Researcher: The surface this antibody Fv covers lies on a carrier domain-containing protein from Chitinophaga, and takes in the first helix, the loop after it and a little of the C-terminal tail.

The target sequence is MEQLFTILAKYAYADGPTKEITLESPINTLGIDSLKFLLLLIDLEASGLMRPLQPGVLSDIKTVGDLANLCKKEDKK

The starting Fv is VH: EVQLVESGGGLVKPGGSLRLSCAASGFKLKYYNMHWVRQAPGKGLEWVSSISAHRGDTYYADSVKGRFTISRDNSGNSLFLQMNSLRVEDTAVYYCAREVYRIIGGELHPSLENWGQGTLVTVSS VL: QSVLTQTPSASGTPGQRVTISCSGSRSSLGGLTLYWFQQFPGAAPQLLIYRNDRRASGVPARFSGSKSDTSASLAISGLRSEDEAHYYCAAREDGSLYYVFGGGTKVTVL

Predicted structure:
Amino acid sequence: MEQLFTILAKYAYADGPTKEITLESPINTLGIDSLKFLLLLIDLEASGLMRPLQPGVLSDIKTVGDLANLCKKEDKK
Amino acid sequence: EVQLVESGGGLVKPGGSLRLSCAASGFKLKYYNMHWVRQAPGKGLEWVSSISAHRGDTYYADSVKGRFTISRDNSGNSLFLQMNSLRVEDTAVYYCAREVYRIIGGELHPSLENWGQGTLVTVSS
Amino acid sequence: QSVLTQTPSASGTPGQRVTISCSGSRSSLGGLTLYWFQQFPGAAPQLLIYRNDRRASGVPARFSGSKSDTSASLAISGLRSEDEAHYYCAAREDGSLYYVFGGGTKVTVL
């Protein structure tokens, strides 16, 4: 969760005041436009947090929680 | 309004047990990292334990590992600290605290924004 | 692991500037986020400064924080009698949900 939020913060800052973030947060309230969102997904994949996405999945992503559901879970050993 | 209210403190003999509660209101507890922080009388603050948002992963200071268990009841919106095998050095005021993530300058910043008023645990023979 | 060291006390008269320092047991604070908490007698700690230098909501502008590679500082300008309290620095490691607190500094207003 914190890794996802850390990467997300890089794209959400652009013009906004200090913002609280949780998994309930709608992505559109974080100041992330379509270009930033695409860059975010590329960054999440490159960092290893997210599997390569199928094209149809993008329209189903509304909240930070929706992104988290697409990220790899780290199993406790 | 965000509020945290601790309860369950009291006097207990060494080797005994207590269960602390922290009732949360004004927010859903499961969405935040939650912490227990203690302060021995006349001493500074010491982090004790935390539970992560959603997944509920638990973390403990070395001084309490194996003796204390943090847990939560998301439907009851309450945080707990089960304290077993209590020692005199566990005597302290115990605070629960809410950690909030904020985005500032393109960076993520957690902070302990909200604290309860604390509950006193005294371990004495 | 890391220990944060604070001087145990500081004092000033009303209107003066008081500076409180916080240093790690290691020589560097790099990569850590520093916090300051204010605690009045008999009360819970309150967040004063986060992200090294950001004031929490409702904190007066006379409080300011700073961080270097080796230390962190809290400054109280225009000291008031109501500023008499204990002040704690804290640091957090990313991803661990673990906080380290300093020993505290008692500020006395003379």
């Amino acid at each position: 969760m914190e890794q996802l939020f850390t990467i997300l913060a890089k794209y959400a800052y652009a013009d906004g005041p200090t913002k609280e973030i949780t998994l309930e947060s709608p992505i559109n309230t974080l100041g992330i436009d379509s270009l930033k969102f695409l860059l975010l997904l590329i960054d999440l994949e490159a960092s290893g947090l997210m599997r390569p996405l199928q094209p149809g999945v993008l329209s189903d992503i509304k909240t930070v929680g929706d992104l988290a559901n697409l990220c790899k879970k780290e199993d406790k050993k | 309004e965000v509020q945290l209210v601790e309860s369950g403190g009291g006097l207990v003999k060494p080797g005994g047990s207590l269960r602390l509660s922290c009732a949360a209101s004004g927010f859903k507890l499961k969405y935040y990292n939650m912490h227990w922080v203690r302060q021995a009388p006349g001493k500074g603050l010491e982090w004790v334990s935390s539970i992560s948002a959603h997944r509920g992963d638990t973390y403990y200071a070395d001084s309490v590992k194996g003796r204390f268990t943090i847990s939560r009841d998301n439907s009851g919106n309450s945080l707990f600290l089960q304290m077993n095998s209590l020692r005199v050095e566990d005597t302290a005021v115990y605070y629960c605290a809410r950690e909030v993530y904020r985005i500032i300058g393109g960076e993520l910043h957690p902070s302990l924004e909200n604290w309860g008023q604390g509950t006193l645990v005294t371990v004495s023979s | 692991q890391s220990v944060l060291t604070q001087t145990p006390s500081a004092s000033g008269t009303p209107g003066q500037r008081v500076t409180i320092s916080c240093s790690g047991s290691r020589s560097s604070l790099g990569g850590l986020t520093l916090y300051w908490f204010q605690q009045f007698p008999g009360a819970a700690p309150q967040l004063l400064i986060y992200r090294n230098d950001r004031r929490a909501s409702g904190v007066p502008a006379r409080f300011s924080g700073s961080k270097s590679d080796t230390s962190a500082s809290l400054a109280i300008s225009g000291l008031r009698s109501e500023d008499e309290a204990h002040y704690y620095c804290a640091a957090r490691e990313d991803g661990s949900l673990y906080y380290v607190f300093g020993g505290g500094t008692k500020v006395t207003v003379l």

How do they meet?

Modeller: CDR-H3 lies across the helix and loop, pairing its backbone with target K19 and I21. CDR-H1 reaches target E20, T22 and E24, CDR-H2 extends to target E74, and CDR-L3 meets target E2. None of these binders has been made or assayed, so all structures and outcomes are predictions.

HC and LC mark heavy- and light-chain residues, numbered sequentially along each chain rather than by an antibody scheme. The parent is the best design so far.

Researcher: What happens with HC Y31N/H54V and LC R92Y?

Modeller: Predicted affinity is far lower. In the parent, HC Y31 hydrogen-bonds to target E24, HC H54 rests on target L23, and LC R92 forms a salt bridge with target E2. Tyrosine cannot supply that charge, but the variant has no reliable placement, so the cause is uncertain.

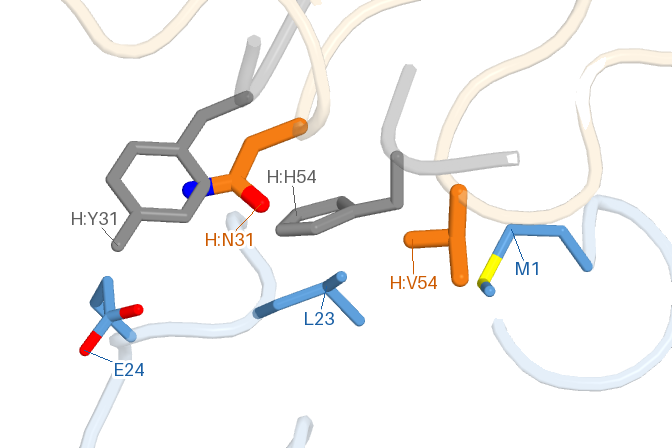
HC Y31N/H54V beside target M1, L23 and E24, with old side chains gray, new ones orange and target residues blue. Throughout, dashed lines are the polar contacts of just the one model drawn; the text counts only contacts that most of the models share.

Researcher: And HC K28R/E99Q/I104T with LC G95D?

Modeller: This variant is predicted to bind more tightly and becomes the parent. LC D95 keeps the backbone hydrogen bond to target E2 and adds packing and a hydrogen bond at target Q3, despite lying near acidic target E2 and E74. HC Q99 grazes target E2, where removing a negative charge may help. HC T104 sits on target T18 as isoleucine did, and HC R28 makes no lasting contact. No single mutation can take the credit.

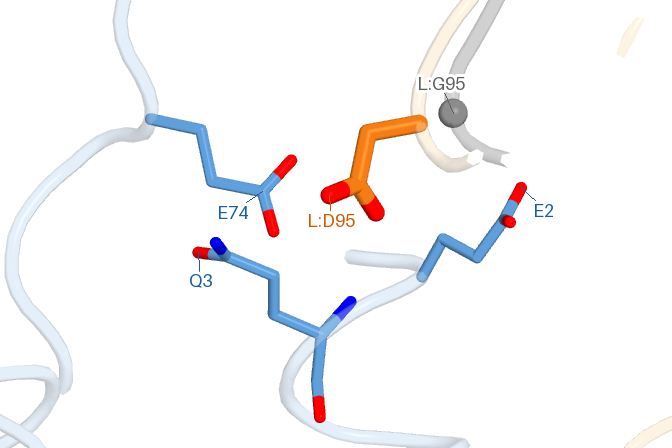
LC G95D with target E2, Q3 and E74.

Researcher: What about HC Y59Q/V100H/R102E with LC R92K?

Modeller: They are predicted to destabilize the complex greatly. HC Q59 gives up tyrosine's contact with target K76, and HC E102 keeps target T18 but loses K19. Placing an acid near target E20 may also cost something. HC H100 still lies against target E20, and LC K92 preserves the salt bridge to target E2.

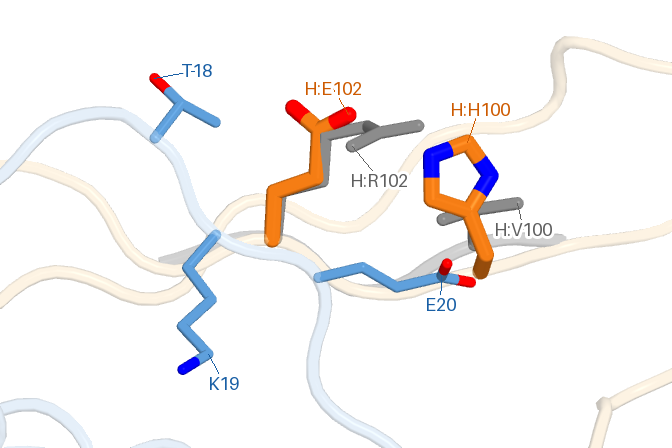
HC R102E/V100H with target T18, K19 and E20.

Researcher: How does HC Y32F/Y59W/G106D fare?

Modeller: It is predicted to bind more weakly. Lacking the hydroxyl, HC F32 loses the hydrogen bond and packing with target E20, keeping only T22. HC W59 spreads from target K76 to K77, while HC D106, like glycine, only brushes target A9 and K10. Contacts also appear elsewhere, so the lost bond is just one possible cause.

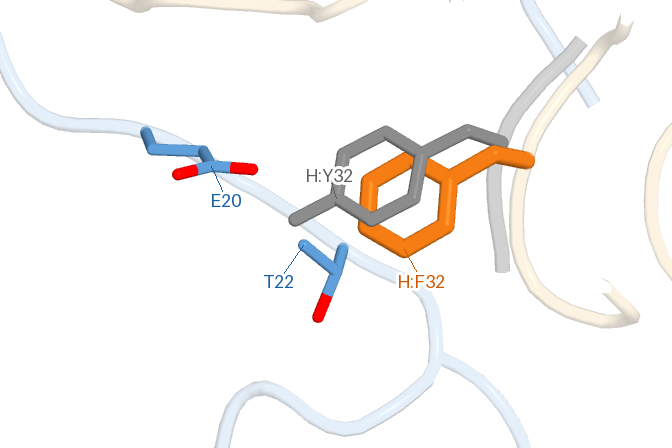
HC Y32F with target E20 and T22.

Researcher: What do HC T58L/I103L do?

Modeller: Predicted affinity is lower. In CDR-H2, HC L58 loses a backbone hydrogen bond to target K76, and its neighbours HC R55 and Y59 stop packing against the tail. HC L103 retains isoleucine's contacts with target A9, K19 and I21, so the visible losses are in CDR-H2.

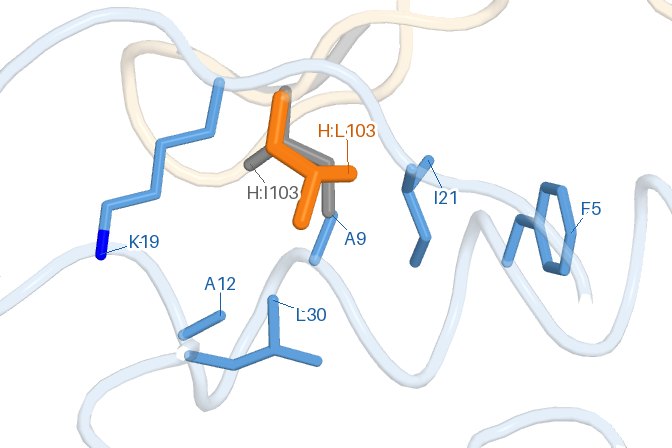
HC I103L among target F5, A9, A12, K19, I21 and L30.

Researcher: And HC R102V/T104D/G106P, all in CDR-H3?

Modeller: The variant is predicted to bind much more weakly, and its position on the target is unresolved. In the parent, HC R102 and T104 cover target T18, while HC G106 skims the helix. Valine shortens the reach, aspartate adds charge and proline restricts the backbone, any of which might disturb the loop.

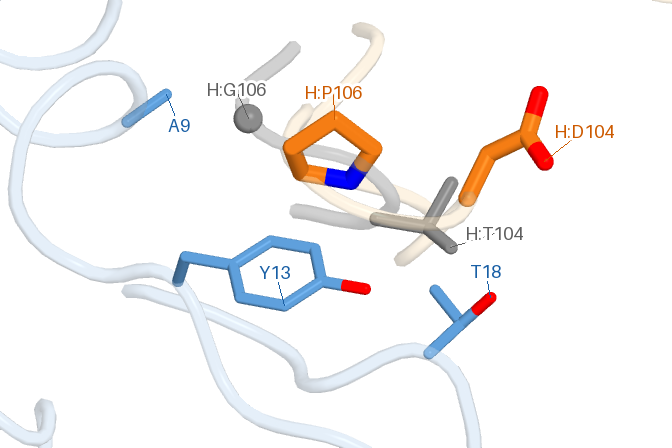
HC G106P/T104D laid onto the parent's pose, with target A9, Y13 and T18.

Researcher: What of HC Y32L/R102G/T104G with LC D95E?

Modeller: Predicted affinity is again far lower, with no trustworthy pose. The glycines remove side chains that lay on target T18 and K19 and probably loosen CDR-H3. HC L32 cannot hydrogen-bond to target E20 as tyrosine did, and LC E95 lengthens an acid that sat near target E2 and E74.

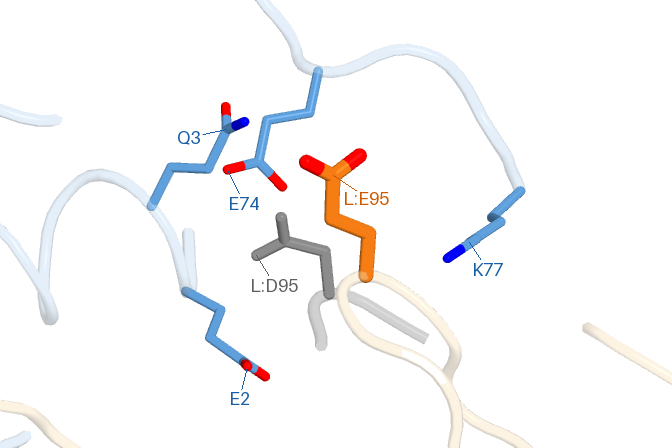
LC D95E laid onto the parent's pose, with target E2, Q3, E74 and K77.

Researcher: How about HC Y32H/Y101L?

Modeller: The pair is predicted to stabilize the complex and is carried forward. HC H32 keeps target T22 but releases E20. HC L101 loses target M1 and E2, retaining F5 and the backbone bond to I21. Those losses don't explain a gain. Elsewhere, HC R28 bridges to target E24, HC Y31 meets target L23, and HC H54 hydrogen-bonds to target N69, yet the same contacts arose in the weaker HC Y32F/Y59W/G106D variant.

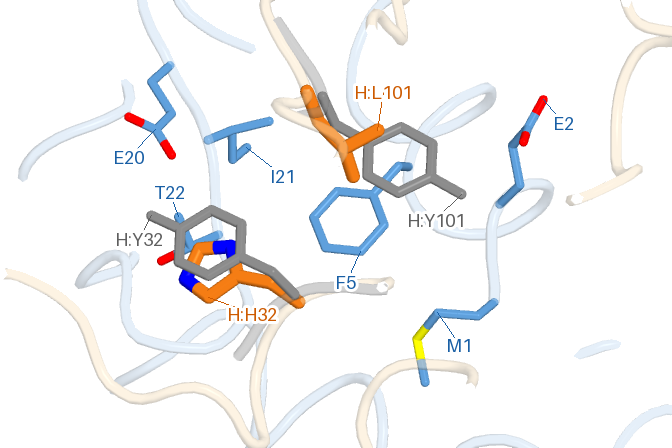
HC Y101L/Y32H with target M1, E2, F5, E20, I21 and T22.

Researcher: Next, HC L108R with LC R92H?

Modeller: A large destabilization is predicted, and no dependable pose emerges. HC L108 lay against target E2, F5 and T6, and a charged arginine probably suits the phenyl ring less well. Histidine at LC 92, shorter and mostly neutral, is unlikely to maintain the salt bridge to target E2.

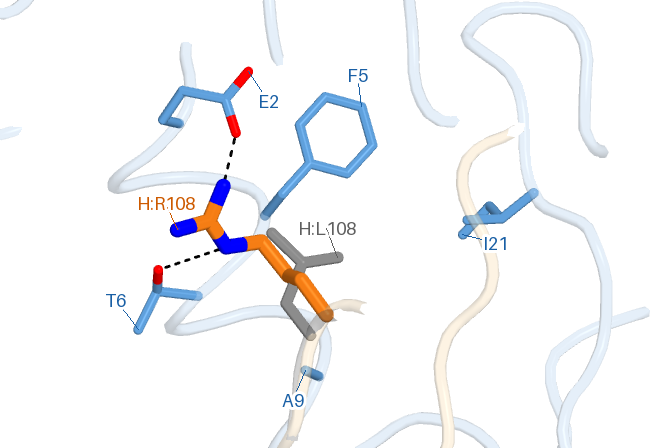
HC L108R with target E2, F5, T6, A9 and I21.

Researcher: And HC R55D/L101D/I103V?

Modeller: Predicted affinity falls a long way. HC D55 loses arginine's hydrogen bond to the backbone of target E74 and only grazes K73. HC D101 and V103 keep their predecessors' partners, but a carboxylate now lies against target F5, and a smaller side chain covers target A9, Y13 and I21. I infer that the same partners are met with poorer chemistry.

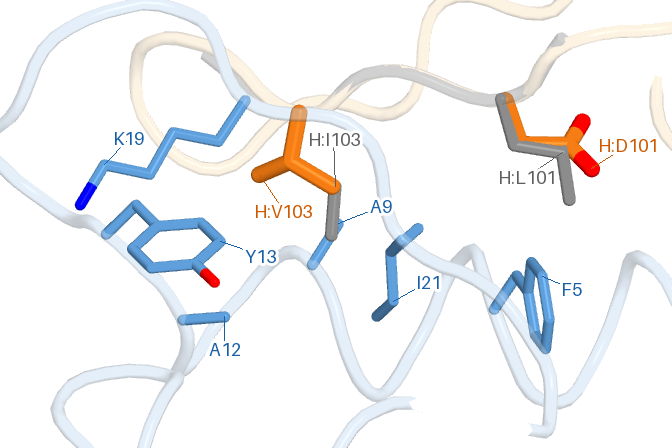
HC I103V/L101D with target F5, A9, A12, Y13, K19 and I21.

Researcher: What happens with HC H54E/G106Y?

Modeller: This one is predicted to bind far more weakly. HC E54 holds on to target L23 but loses M1 and the hydrogen bond to N69. HC Y106 gains packing on target K10 and A12, while HC I103, T104 and L108 each lose a contact. The bulky ring may be displacing CDR-H3.

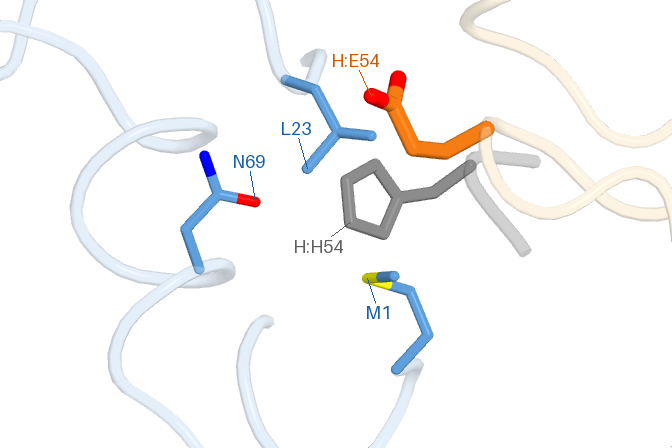
HC H54E with target M1, L23 and N69.

Researcher: Consider HC R55H/I103Y/L108A with LC R92H.

Modeller: The complex is predicted to be much less stable, and the Fv finds no settled placement. Tyrosine may crowd the space HC I103 filled by target A9, Y13 and I21, while HC A108 offers target F5 little cover. The histidines replace arginines that reached target E74 and E2.

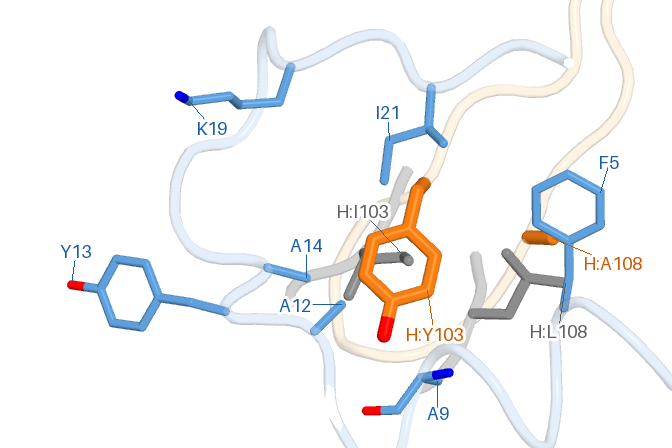
HC I103Y/L108A with target F5, A9, A12, Y13, A14, K19 and I21.

Researcher: And HC I103L/P110L?

Modeller: Predicted affinity is much lower, without a credible pose. HC P110 hardly reached target E2, but its ring may brace CDR-H3. Leucine at HC 103 kept its contacts in the earlier variant, which points tentatively to the proline, although the parent has since changed.

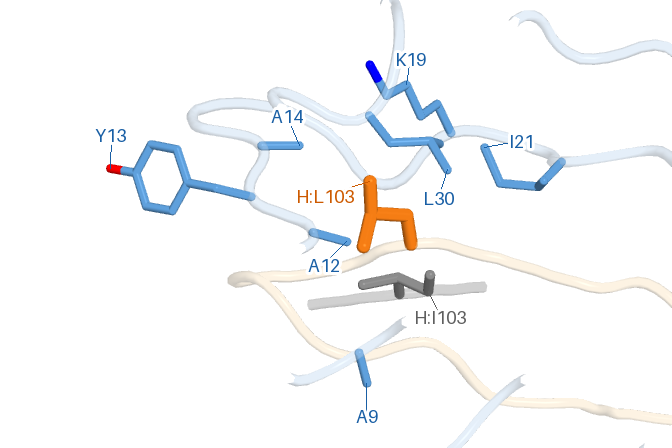
HC I103L with target A9, A12, Y13, A14, K19, I21 and L30.

Researcher: What about HC N33D/L101Y with LC Y98E?

Modeller: These are predicted to stabilize the complex, giving a new parent. The restored HC Y101 spans target M1, E2 and F5, where leucine covered only F5, and the backbone bond to target I21 persists. HC D33 just brushes target M1, and LC 98 has no stable contact before or after. The broader ring plausibly helps, but position 101 has now changed in both directions in improved variants, so its share is unclear.

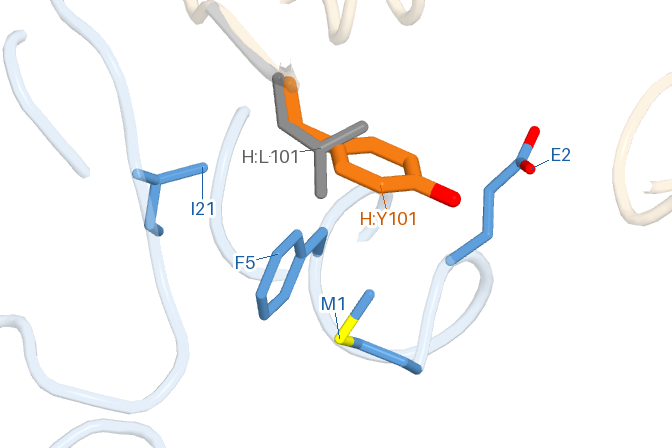
HC L101Y with target M1, E2, F5 and I21.

Researcher: How does HC V100G/R102V/L108P do?

Modeller: It is predicted to bind far more weakly, with no well-defined pose. The parent's HC V100 and R102 cover target T18, K19 and E20 between them, and HC L108 covers target F5 and T6. Smaller side chains would shed packing, and glycine and proline could reshape the loop.

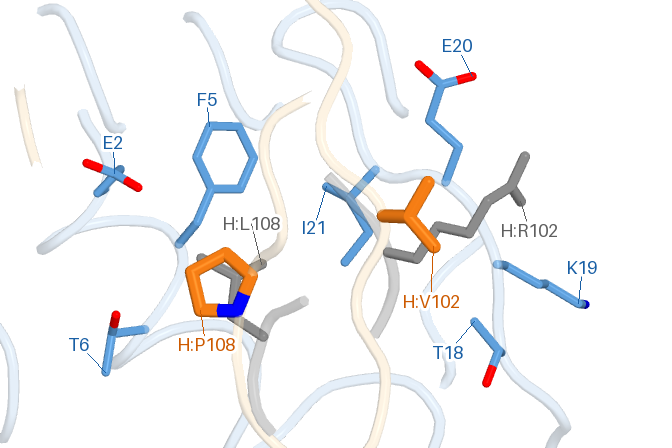
HC L108P/R102V with target E2, F5, T6, T18, K19, E20 and I21.

Researcher: And HC R28Y/R102H?

Modeller: Predicted affinity is lower. HC Y28 only skims target E24, where arginine formed a salt bridge. HC H102 still lies along target T18, K19 and E20. The lost bridge is the clearest change, though both mutations remove positive charge near a glutamate.

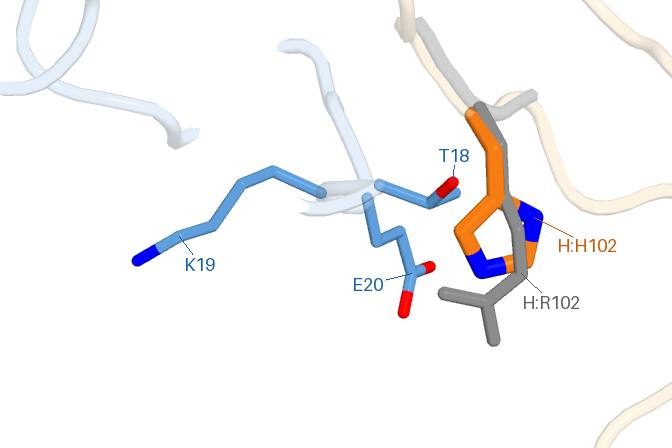
HC R102H with target T18, K19 and E20.

Researcher: What do HC R28H/Q99K do?

Modeller: They are predicted to destabilize the complex. HC H28 trades the salt bridge with target E24 for a hydrogen bond and packing. HC K99 gains a salt bridge to target E2, which glutamine only grazed, and HC Y101 hydrogen-bonds there too. These gains apparently don't repay the lost bridge or the cost of accommodating lysine.

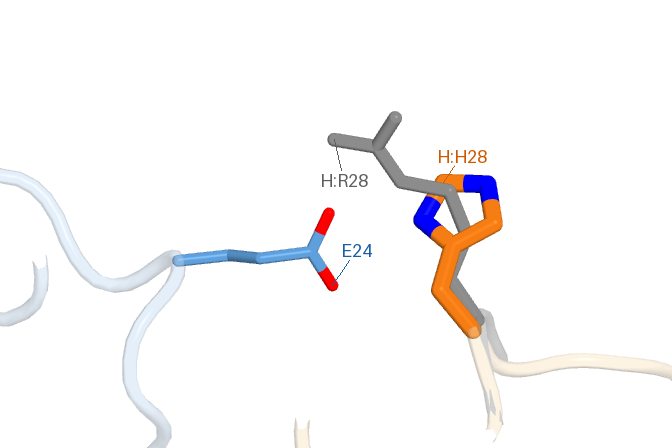
HC R28H with target E24.

Researcher: Which design comes out best overall?

Modeller: The one carrying HC K28R/Y32H/N33D/E99Q/I104T and LC G95D/Y98E. It is predicted to bind much more tightly than the starting Fv, with a confidently modelled interface.

Its sequence is VH: EVQLVESGGGLVKPGGSLRLSCAASGFRLKYHDMHWVRQAPGKGLEWVSSISAHRGDTYYADSVKGRFTISRDNSGNSLFLQMNSLRVEDTAVYYCARQVYRITGGELHPSLENWGQGTLVTVSS VL: QSVLTQTPSASGTPGQRVTISCSGSRSSLGGLTLYWFQQFPGAAPQLLIYRNDRRASGVPARFSGSKSDTSASLAISGLRSEDEAHYYCAAREDDSLEYVFGGGTKVTVL

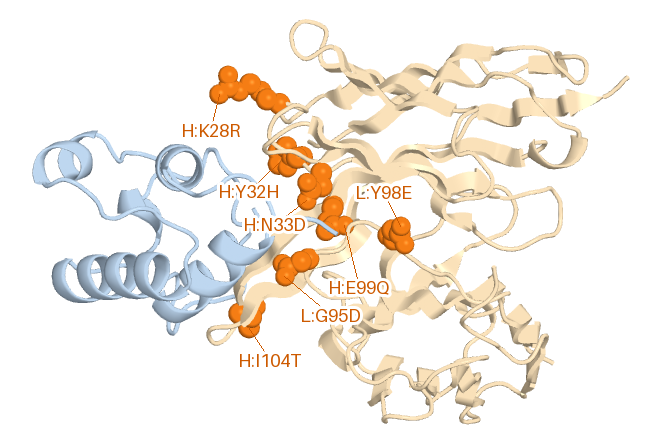
The final complex, with the target pale blue, the binder pale orange and side chains that differ from the start as orange spheres.

Researcher: So what does this target want from a binder?

Modeller: The predictions favor a CDR-H3 that pairs its backbone with target K19 and I21 and covers the helix with hydrophobic side chains. That means tyrosine or leucine at HC 101 and leucine at HC 108 against target F5, and isoleucine at HC 103 against target A9, Y13 and I21. Along the target's loop, they favor the long HC R102 over T18 to E20, with HC T104 hydrogen-bonding to T18.

Around that core, they favor arginines facing glutamates: HC R28 at target E24, HC R98 at target E20 and LC R92 at target E2. HC H54 and R55 meet target A68 and K73.

They disfavor acids at HC 54, 55, 101 and 102, resizing HC I103 or L108, and replacing HC G106 or P110, which may shape the loop. Since every variant combines mutations, these preferences are inferences, and added contacts alone don't ensure higher predicted affinity.